# Fitting a nanobody to the helix and strand of an acylphosphatase

How does a binder cover greasy side chains without stranding the charged ones beside them? This site on a bacterial acylphosphatase poses that problem: where a helix meets a strand, leucine, valine, phenylalanine and methionine lie among glutamates and a lysine.

The target sequence: MEKVLYKIVVKGKVQGVWFRKYTFNEATRLGIKGFVKNEINNTVYIEAEGTLTTLNEFVKWLHKGSPLSKVSLVTFEMDKLKYYKNFEIYS

The starting binder, a 115-residue nanobody: QVQLVESGGGLVQAGGSLRLSCAASGFTDTILFMAWYRQAPGKEREWVAAITTRGGSTKYADSVKGRFTISRDNAKNTVYLQMNSLKPEDTAVYYCYVLSPTDYWGQGTQVTVSA

Modelled complex:
Amino acid sequence: MEKVLYKIVVKGKVQGVWFRKYTFNEATRLGIKGFVKNEINNTVYIEAEGTLTTLNEFVKWLHKGSPLSKVSLVTFEMDKLKYYKNFEIYS
Amino acid sequence: QVQLVESGGGLVQAGGSLRLSCAASGFTDTILFMAWYRQAPGKEREWVAAITTRGGSTKYADSVKGRFTISRDNAKNTVYLQMNSLKPEDTAVYYCYVLSPTDYWGQGTQVTVSA
Repeated sequence: MEKVLYKIVVKGKVQGVWFRKYTFNEATRLGIKGFVKNEINNTVYIEAEGTLTTLNEFVKWLHKGSPLSKVSLVTFEMDKLKYYKNFEIYS
Repeated sequence: QVQLVESGGGLVQAGGSLRLSCAASGFTDTILFMAWYRQAPGKEREWVAAITTRGGSTKYADSVKGRFTISRDNAKNTVYLQMNSLKPEDTAVYYCYVLSPTDYWGQGTQVTVSA
């Protein structure tokens, strides 16, 4: 199955609620490579590589987010692979 | 009620063209992603082309690159698949797919390409 890169922005109450840790756990479960980080504008930014099927499952999960989060919007665009080797949490 | 209504399928000779449409209605959540999948008899369903609704980024399966074009009309929540240079191997049921924020599938439209 061909892989693609999703560049994802998550808005809402998504910082200070363990969002990146839960994102790491879900990405690992799905075999997704890339990273997650907090942005200065109080959003979470994610780059995620996988098949369209696994990435769309991941996006569905992102709407739920971590237990204490309140996700208001998830947006993404498709792009060329960067060939990430693992999934990392960035500061 | 959420509805995906596909149209534009049919019988065409090899080398010909068809334009598929999928009209999405009844969605109360943001549509994030729209795609066409296809399934030939005895084969697994495979994606064909995909487009995001915000930025319009596109991705094509290698088997259709250069021949098929996905596009959408933002005002109508309608996605199109322009299929050119059709081959018998393109014969399949074509399904519309929408992510918003869960999966939605159309009922499919038959495309048959005769030699």

Numbering runs sequentially along each chain, without an antibody scheme. Every structure and change in binding here is a prediction, not a measurement. Each mutant is built from and compared with the incumbent, the best design so far, and all substitutions are in the binder.

## T30P + P101H

Thr30 in CDR1 has no steady contact, while Pro101 in CDR3 rests against the target's His63. Computed binding goes up, making this mutant the incumbent. His101 keeps that contact, Pro30 grazes the target's Leu73, and the binder's Ser57 loses a backbone hydrogen bond. Proline may stiffen CDR1, but either substitution could be responsible.

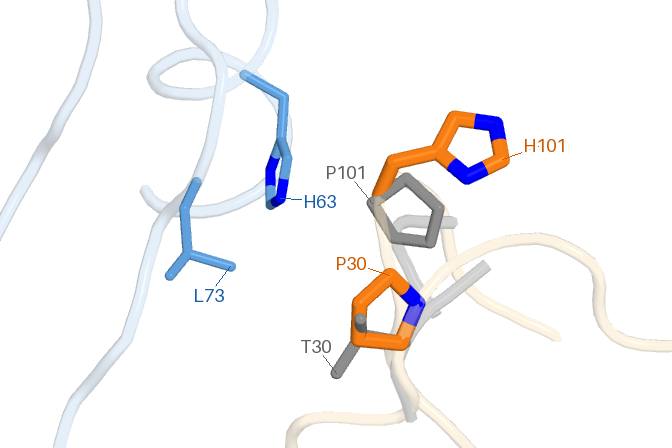
P101H and T30P with target His63 and Leu73; old side chains are gray, new ones orange and target residues blue. These views use one predicted model apiece and draw its polar contacts as dashes; the description keeps to bonds found in a majority of the models.

## L32I + Y97L + L99Y

Leu32 touches the target's Phe76, Tyr97 its Asn56, and Leu99 nestles among its Asn56, Val59, Lys60 and Phe76. The mutant is predicted to bind far more weakly. It docks differently, with Tyr99 against target Val9 and Thr43 and hydrogen-bonded to Glu39. Reshaping these residues together probably spoils the original fit.

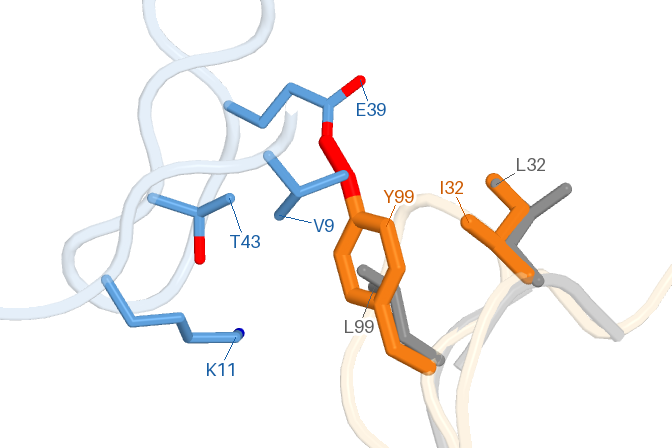
L99Y and L32I with target Val9, Lys11, Glu39 and Thr43, the old binder overlaid on the new pose.

## T52K + S57Y + H101S

In CDR2, Thr52 lies along the target's strand from Phe76 to Met78 and, like Ser57, hydrogen-bonds to its Glu77. Ser57 also bonds to the Met78 backbone, and His101 touches target His63. Computed binding drops steeply, and no reliable pose emerges. Lysine and tyrosine may be too large to replace small hydroxyl residues here.

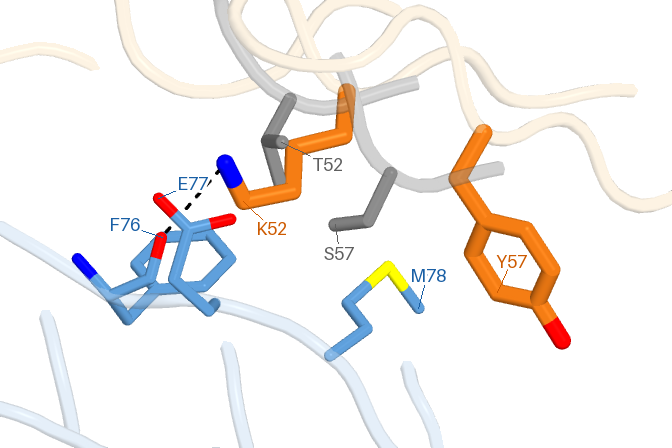
T52K and S57Y with target Phe76, Glu77 and Met78.

## T52I + R54N + G56M

Thr52 hydrogen-bonds to the target's Glu77, Arg54 leans on its Thr75, and Gly56 brushes Glu77. Predicted binding is much weaker. Ile52 keeps the packing but has no hydroxyl to offer, and neither Asn54 nor Met56 finds a steady partner. The missing hydrogen bond is a plausible cause, though it is not isolated.

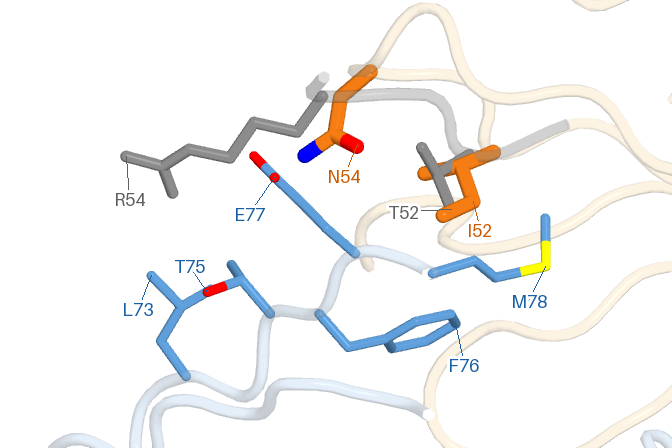
T52I and R54N with target Leu73 and Thr75 through Met78.

## G55H

Gly55 makes a backbone hydrogen bond to the target's Glu77. Computed binding holds about level, so the incumbent stays. His55 adds packing and a side-chain hydrogen bond to that glutamate, but neighbouring contacts with target Thr75 and Met78 disappear, perhaps cancelling the gain.

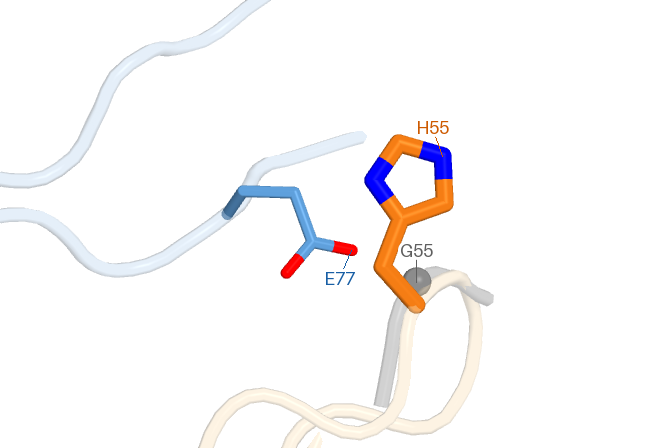
G55H with target Glu77.

## G55H + S57T + H101V

Gly55 and Ser57 both bond to the target's Glu77, Ser57 also to its Met78 backbone, and His101 meets its His63. This mutant is predicted to bind more tightly and becomes the incumbent. His55 lies against Glu77, and Val101 against His63. Thr57 keeps the glutamate bond and trades the backbone bond for packing on Met78, which suits its extra methyl group. Since G55H alone is neutral, the gain probably needs S57T, H101V or both.

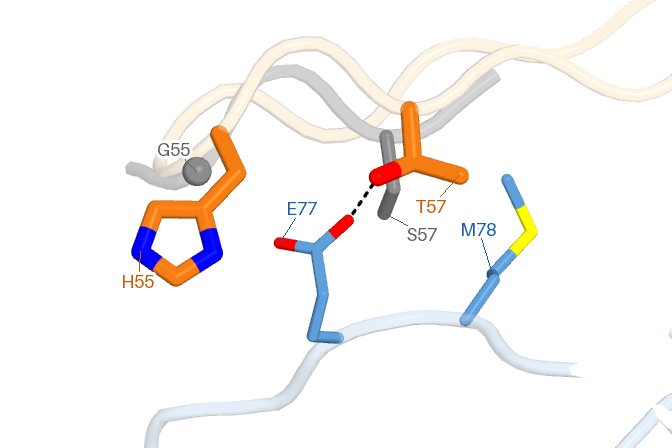
S57T and G55H with target Glu77 and Met78.

## L32V + T57H + Y97N

Leu32 touches the target's Phe76, Thr57 engages its Glu77 and Met78, and Tyr97 skims its Asn56. Computed binding goes down sharply, with no dependable pose. Valine may fall short of Phe76, or histidine may crowd the strand.

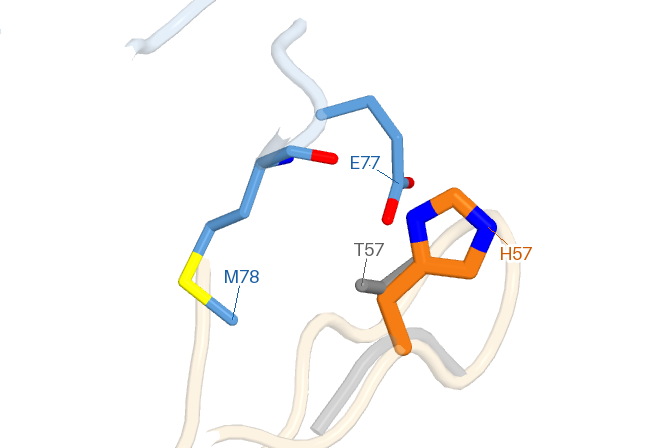
T57H with target Glu77 and Met78, overlaid on the earlier design's pose.

## Y97L + L99P + V101P

In CDR3, Tyr97 grazes the target's Asn56, Leu99 spans its helix and Phe76, and Val101 meets its His63. The mutant is predicted to bind much more weakly, and its placement is uncertain. The starting design accommodates Pro101, so suspicion falls more on the other substitutions, especially Pro99, which shortens the side chain and constrains the backbone.

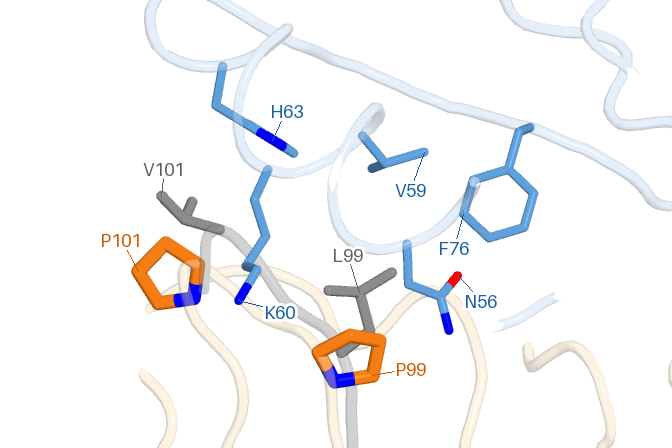
L99P and V101P with target Asn56, Val59, Lys60, His63 and Phe76, overlaid on the earlier design's pose.

## F33L + L99Y

Phe33 in CDR1 contacts the target's Leu52 and Phe76, while Leu99 sits among its Asn56, Val59, Lys60 and Phe76. Computed binding goes down. Leu33 touches Phe76 and Met78. Tyr99 hydrogen-bonds to target His63 and the Lys60 backbone, but no longer packs against Asn56 or Lys60, so polar bonds may be a poor exchange for leucine's fit.

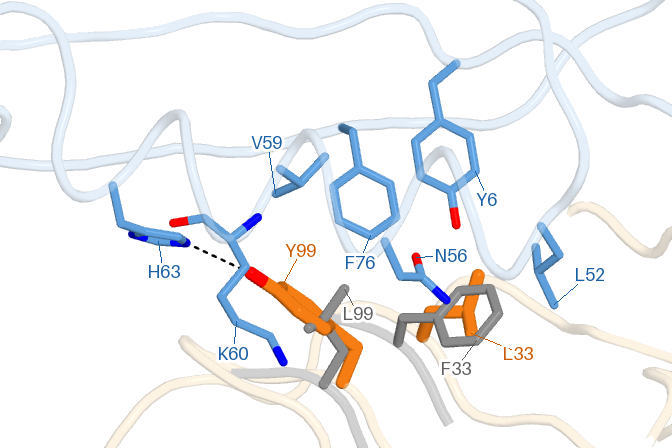
L99Y and F33L with target Tyr6, Leu52, Asn56, Val59, Lys60, His63 and Phe76.

## F33L

This time only Phe33, against the target's Leu52 and Phe76, is replaced. Computed binding rises, and the mutant takes over as incumbent. Leu33 retains Phe76, the binder's Ala50 now meets target Leu52, and framework Tyr37 hydrogen-bonds to target Thr53. The smaller side chain may let the surfaces settle closer. The comparison also pins the previous mutant's loss on L99Y.

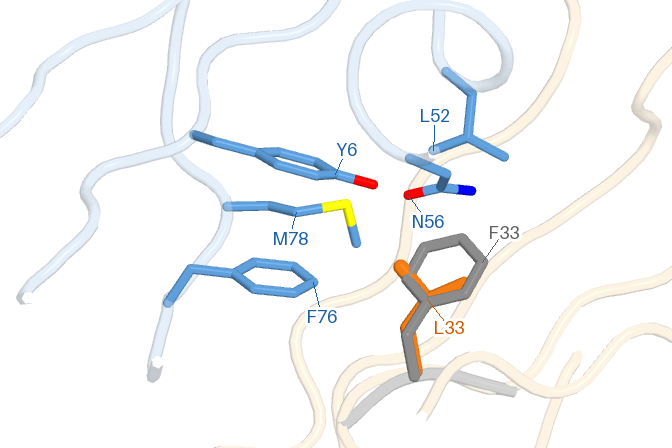
F33L with target Tyr6, Leu52, Asn56, Phe76 and Met78.

## T52R + L99D

Thr52 holds the target's Glu77 and Met78, and Leu99 covers its Val59 and Phe76. Predicted binding falls a long way, leaving no trustworthy pose. Arginine may be too bulky despite the nearby glutamate, and burying aspartate against nonpolar groups is likely to be costly.

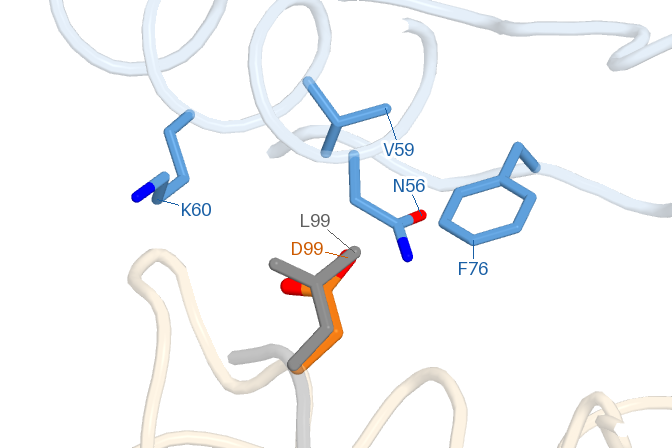
L99D with target Asn56, Val59, Lys60 and Phe76, overlaid on the earlier design's pose.

## T58S

Thr58 in CDR2 only brushes the target's Met78. Computed binding is essentially unchanged, and the incumbent remains. Ser58 makes the same faint contact, suggesting that the methyl group contributes little.

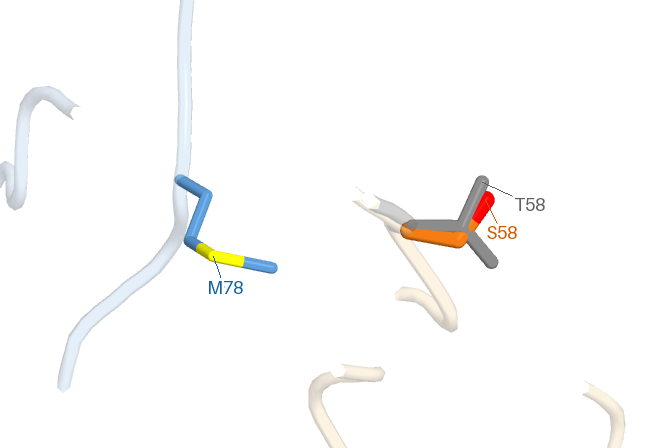
T58S with target Met78.

## L32H + L33M + V101Y

Both leucines press on the target's Phe76, and Val101 on its His63. The mutant is predicted to bind far more weakly. Yet His32 adds a hydrogen bond to His63, Tyr101 still touches it, and Met33 reaches target Tyr6, Leu52, Phe76 and Met78. The binder's Ala50 loses target Leu52, but the contacts hardly explain so large a drop.

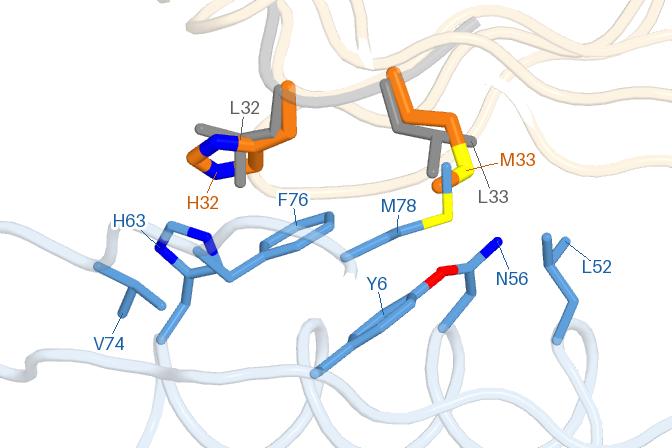
L33M and L32H with target Tyr6, Leu52, Asn56, His63, Val74, Phe76 and Met78.

## H55G + T57S + D103Y

His55 and Thr57 engage the target's Glu77. Asp103 in CDR3 forms a salt bridge with the target's Lys60, though it sits near the like-charged Glu57. Computed binding goes down. Tyr103 hydrogen-bonds to Glu57, but the bridge is gone and Leu99 loses touch with Lys60. Releasing that lysine may be the cost, although the reversions at 55 and 57 could contribute.

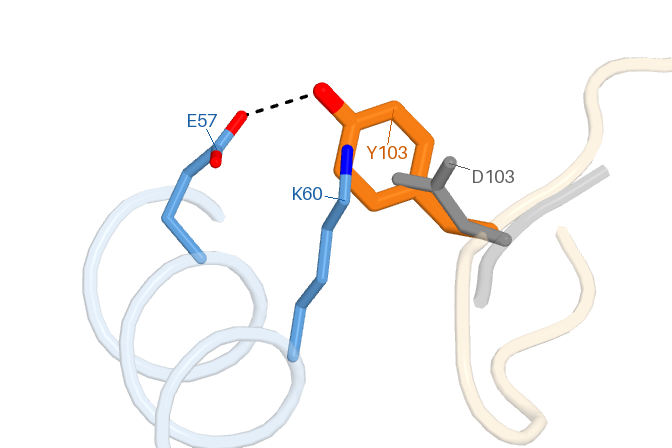
D103Y with target Glu57 and Lys60.

## T52N + T57Y + L99N

Both threonines grip the target's Glu77 and Met78, while Leu99 lies between its helix and Phe76. The mutant is predicted to bind much more weakly, with no convincing pose. It probably disturbs strand recognition and nonpolar packing at once.

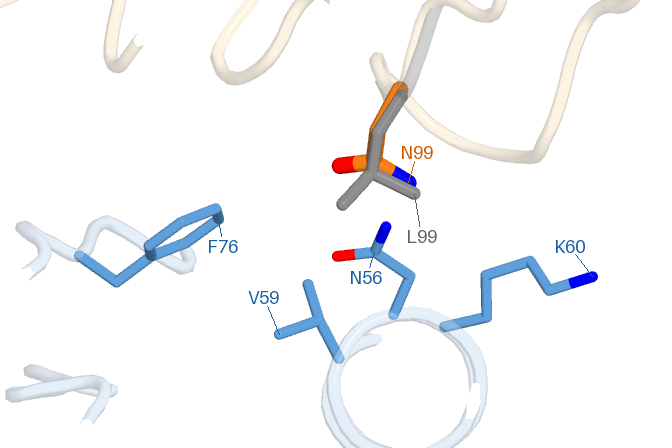
L99N with target Asn56, Val59, Lys60 and Phe76, overlaid on the earlier design's pose.

## T58D + Y97T + D103N

Thr58 grazes the target's Met78, Tyr97 rests on its Asn56, and Asp103 pairs with its Lys60. Computed binding declines steeply. Asp58 stays marginal, Thr97 has no steady contact, and Asn103 bonds to target Glu57 instead. Leu99 again loses Lys60, suggesting that the salt bridge helps position that lysine.

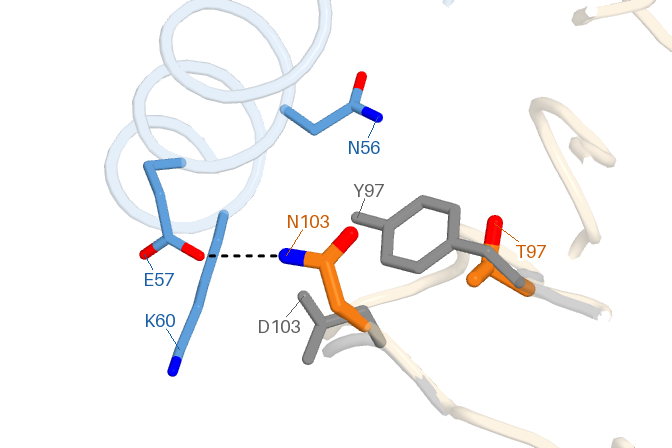
D103N and Y97T with target Asn56, Glu57 and Lys60.

## R54S + H55G

Arg54 lightly touches the target's Thr75 through Glu77, and His55 lies against Glu77. Predicted binding stays about the same, so neither substitution is kept. Ser54 hydrogen-bonds to Glu77 and the Phe76 backbone, while Gly55 preserves the backbone bond, possibly all this position needs.

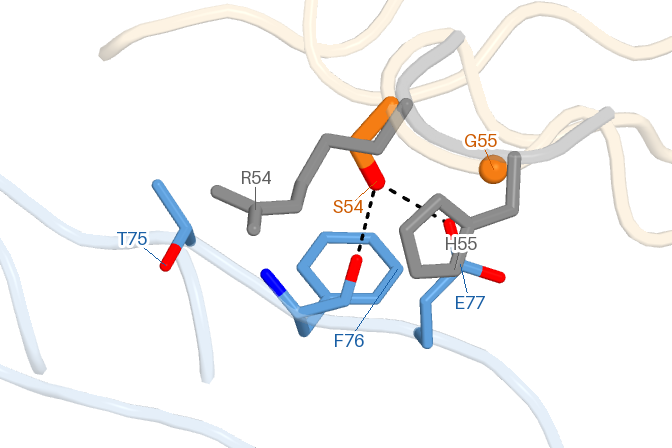
R54S and H55G with target Thr75, Phe76 and Glu77.

## R54S

Arg54, with its glancing hold on the target's strand, is now replaced alone. Computed binding barely moves, and the incumbent stands. Ser54 makes the same new hydrogen bonds, which may only replace bonds to water. Matching the previous mutant also suggests that the His55 side chain adds little.

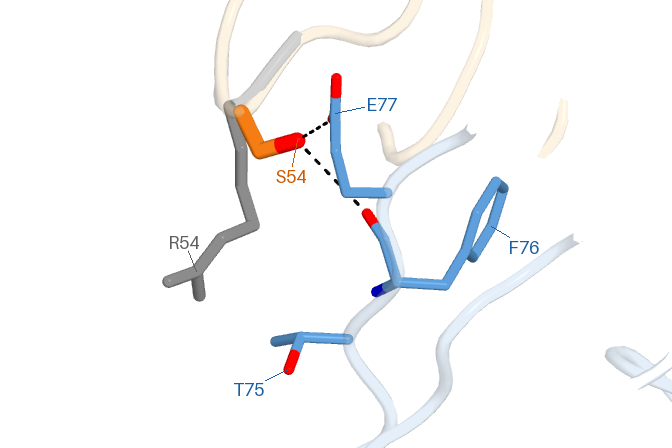
R54S with target Thr75, Phe76 and Glu77.

## What this target wants

The best design carries T30P + F33L + G55H + S57T + P101V. It has a confidently modelled interface and is predicted to bind far more tightly than the start.

Its sequence: QVQLVESGGGLVQAGGSLRLSCAASGFTDPILLMAWYRQAPGKEREWVAAITTRHGTTKYADSVKGRFTISRDNAKNTVYLQMNSLKPEDTAVYYCYVLSVTDYWGQGTQVTVSA

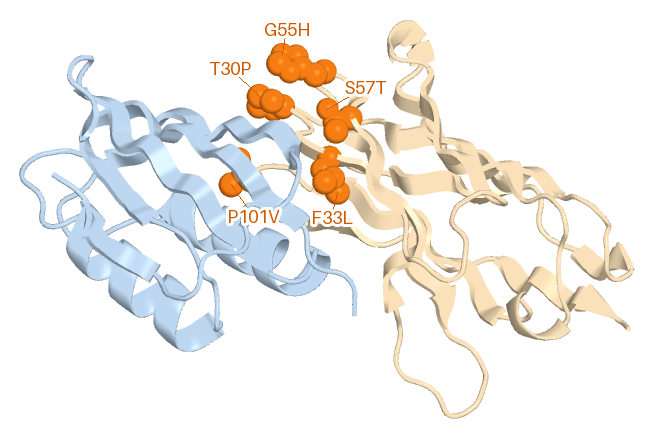
The final complex, with the target pale blue, the binder pale orange and side chains that differ from the start as orange spheres.

The predictions favor leucines at binder positions 32, 33 and 99 around the target's Phe76. The evidence is cleanest at 33, where leucine beats phenylalanine, and at 99, where it beats tyrosine. Along the strand they favor small hydroxyl residues, Thr52 and Thr57, which bond to target Glu77 while touching Met78. On the helix they favor Asp103 opposite target Lys60, with Tyr97 on Asn56 and Val101 on His63. The binder's Trp47 and Lys59 add packing around target Val4.

Positions 54, 55 and 58 tolerate the single substitutions tried. The predictions argue against bulky residues at 52 and 57, polar residues or proline at 99, and giving up the charge at 103, though these warnings come from combined substitutions. Extra hydrogen bonds alone do not reliably raise computed binding.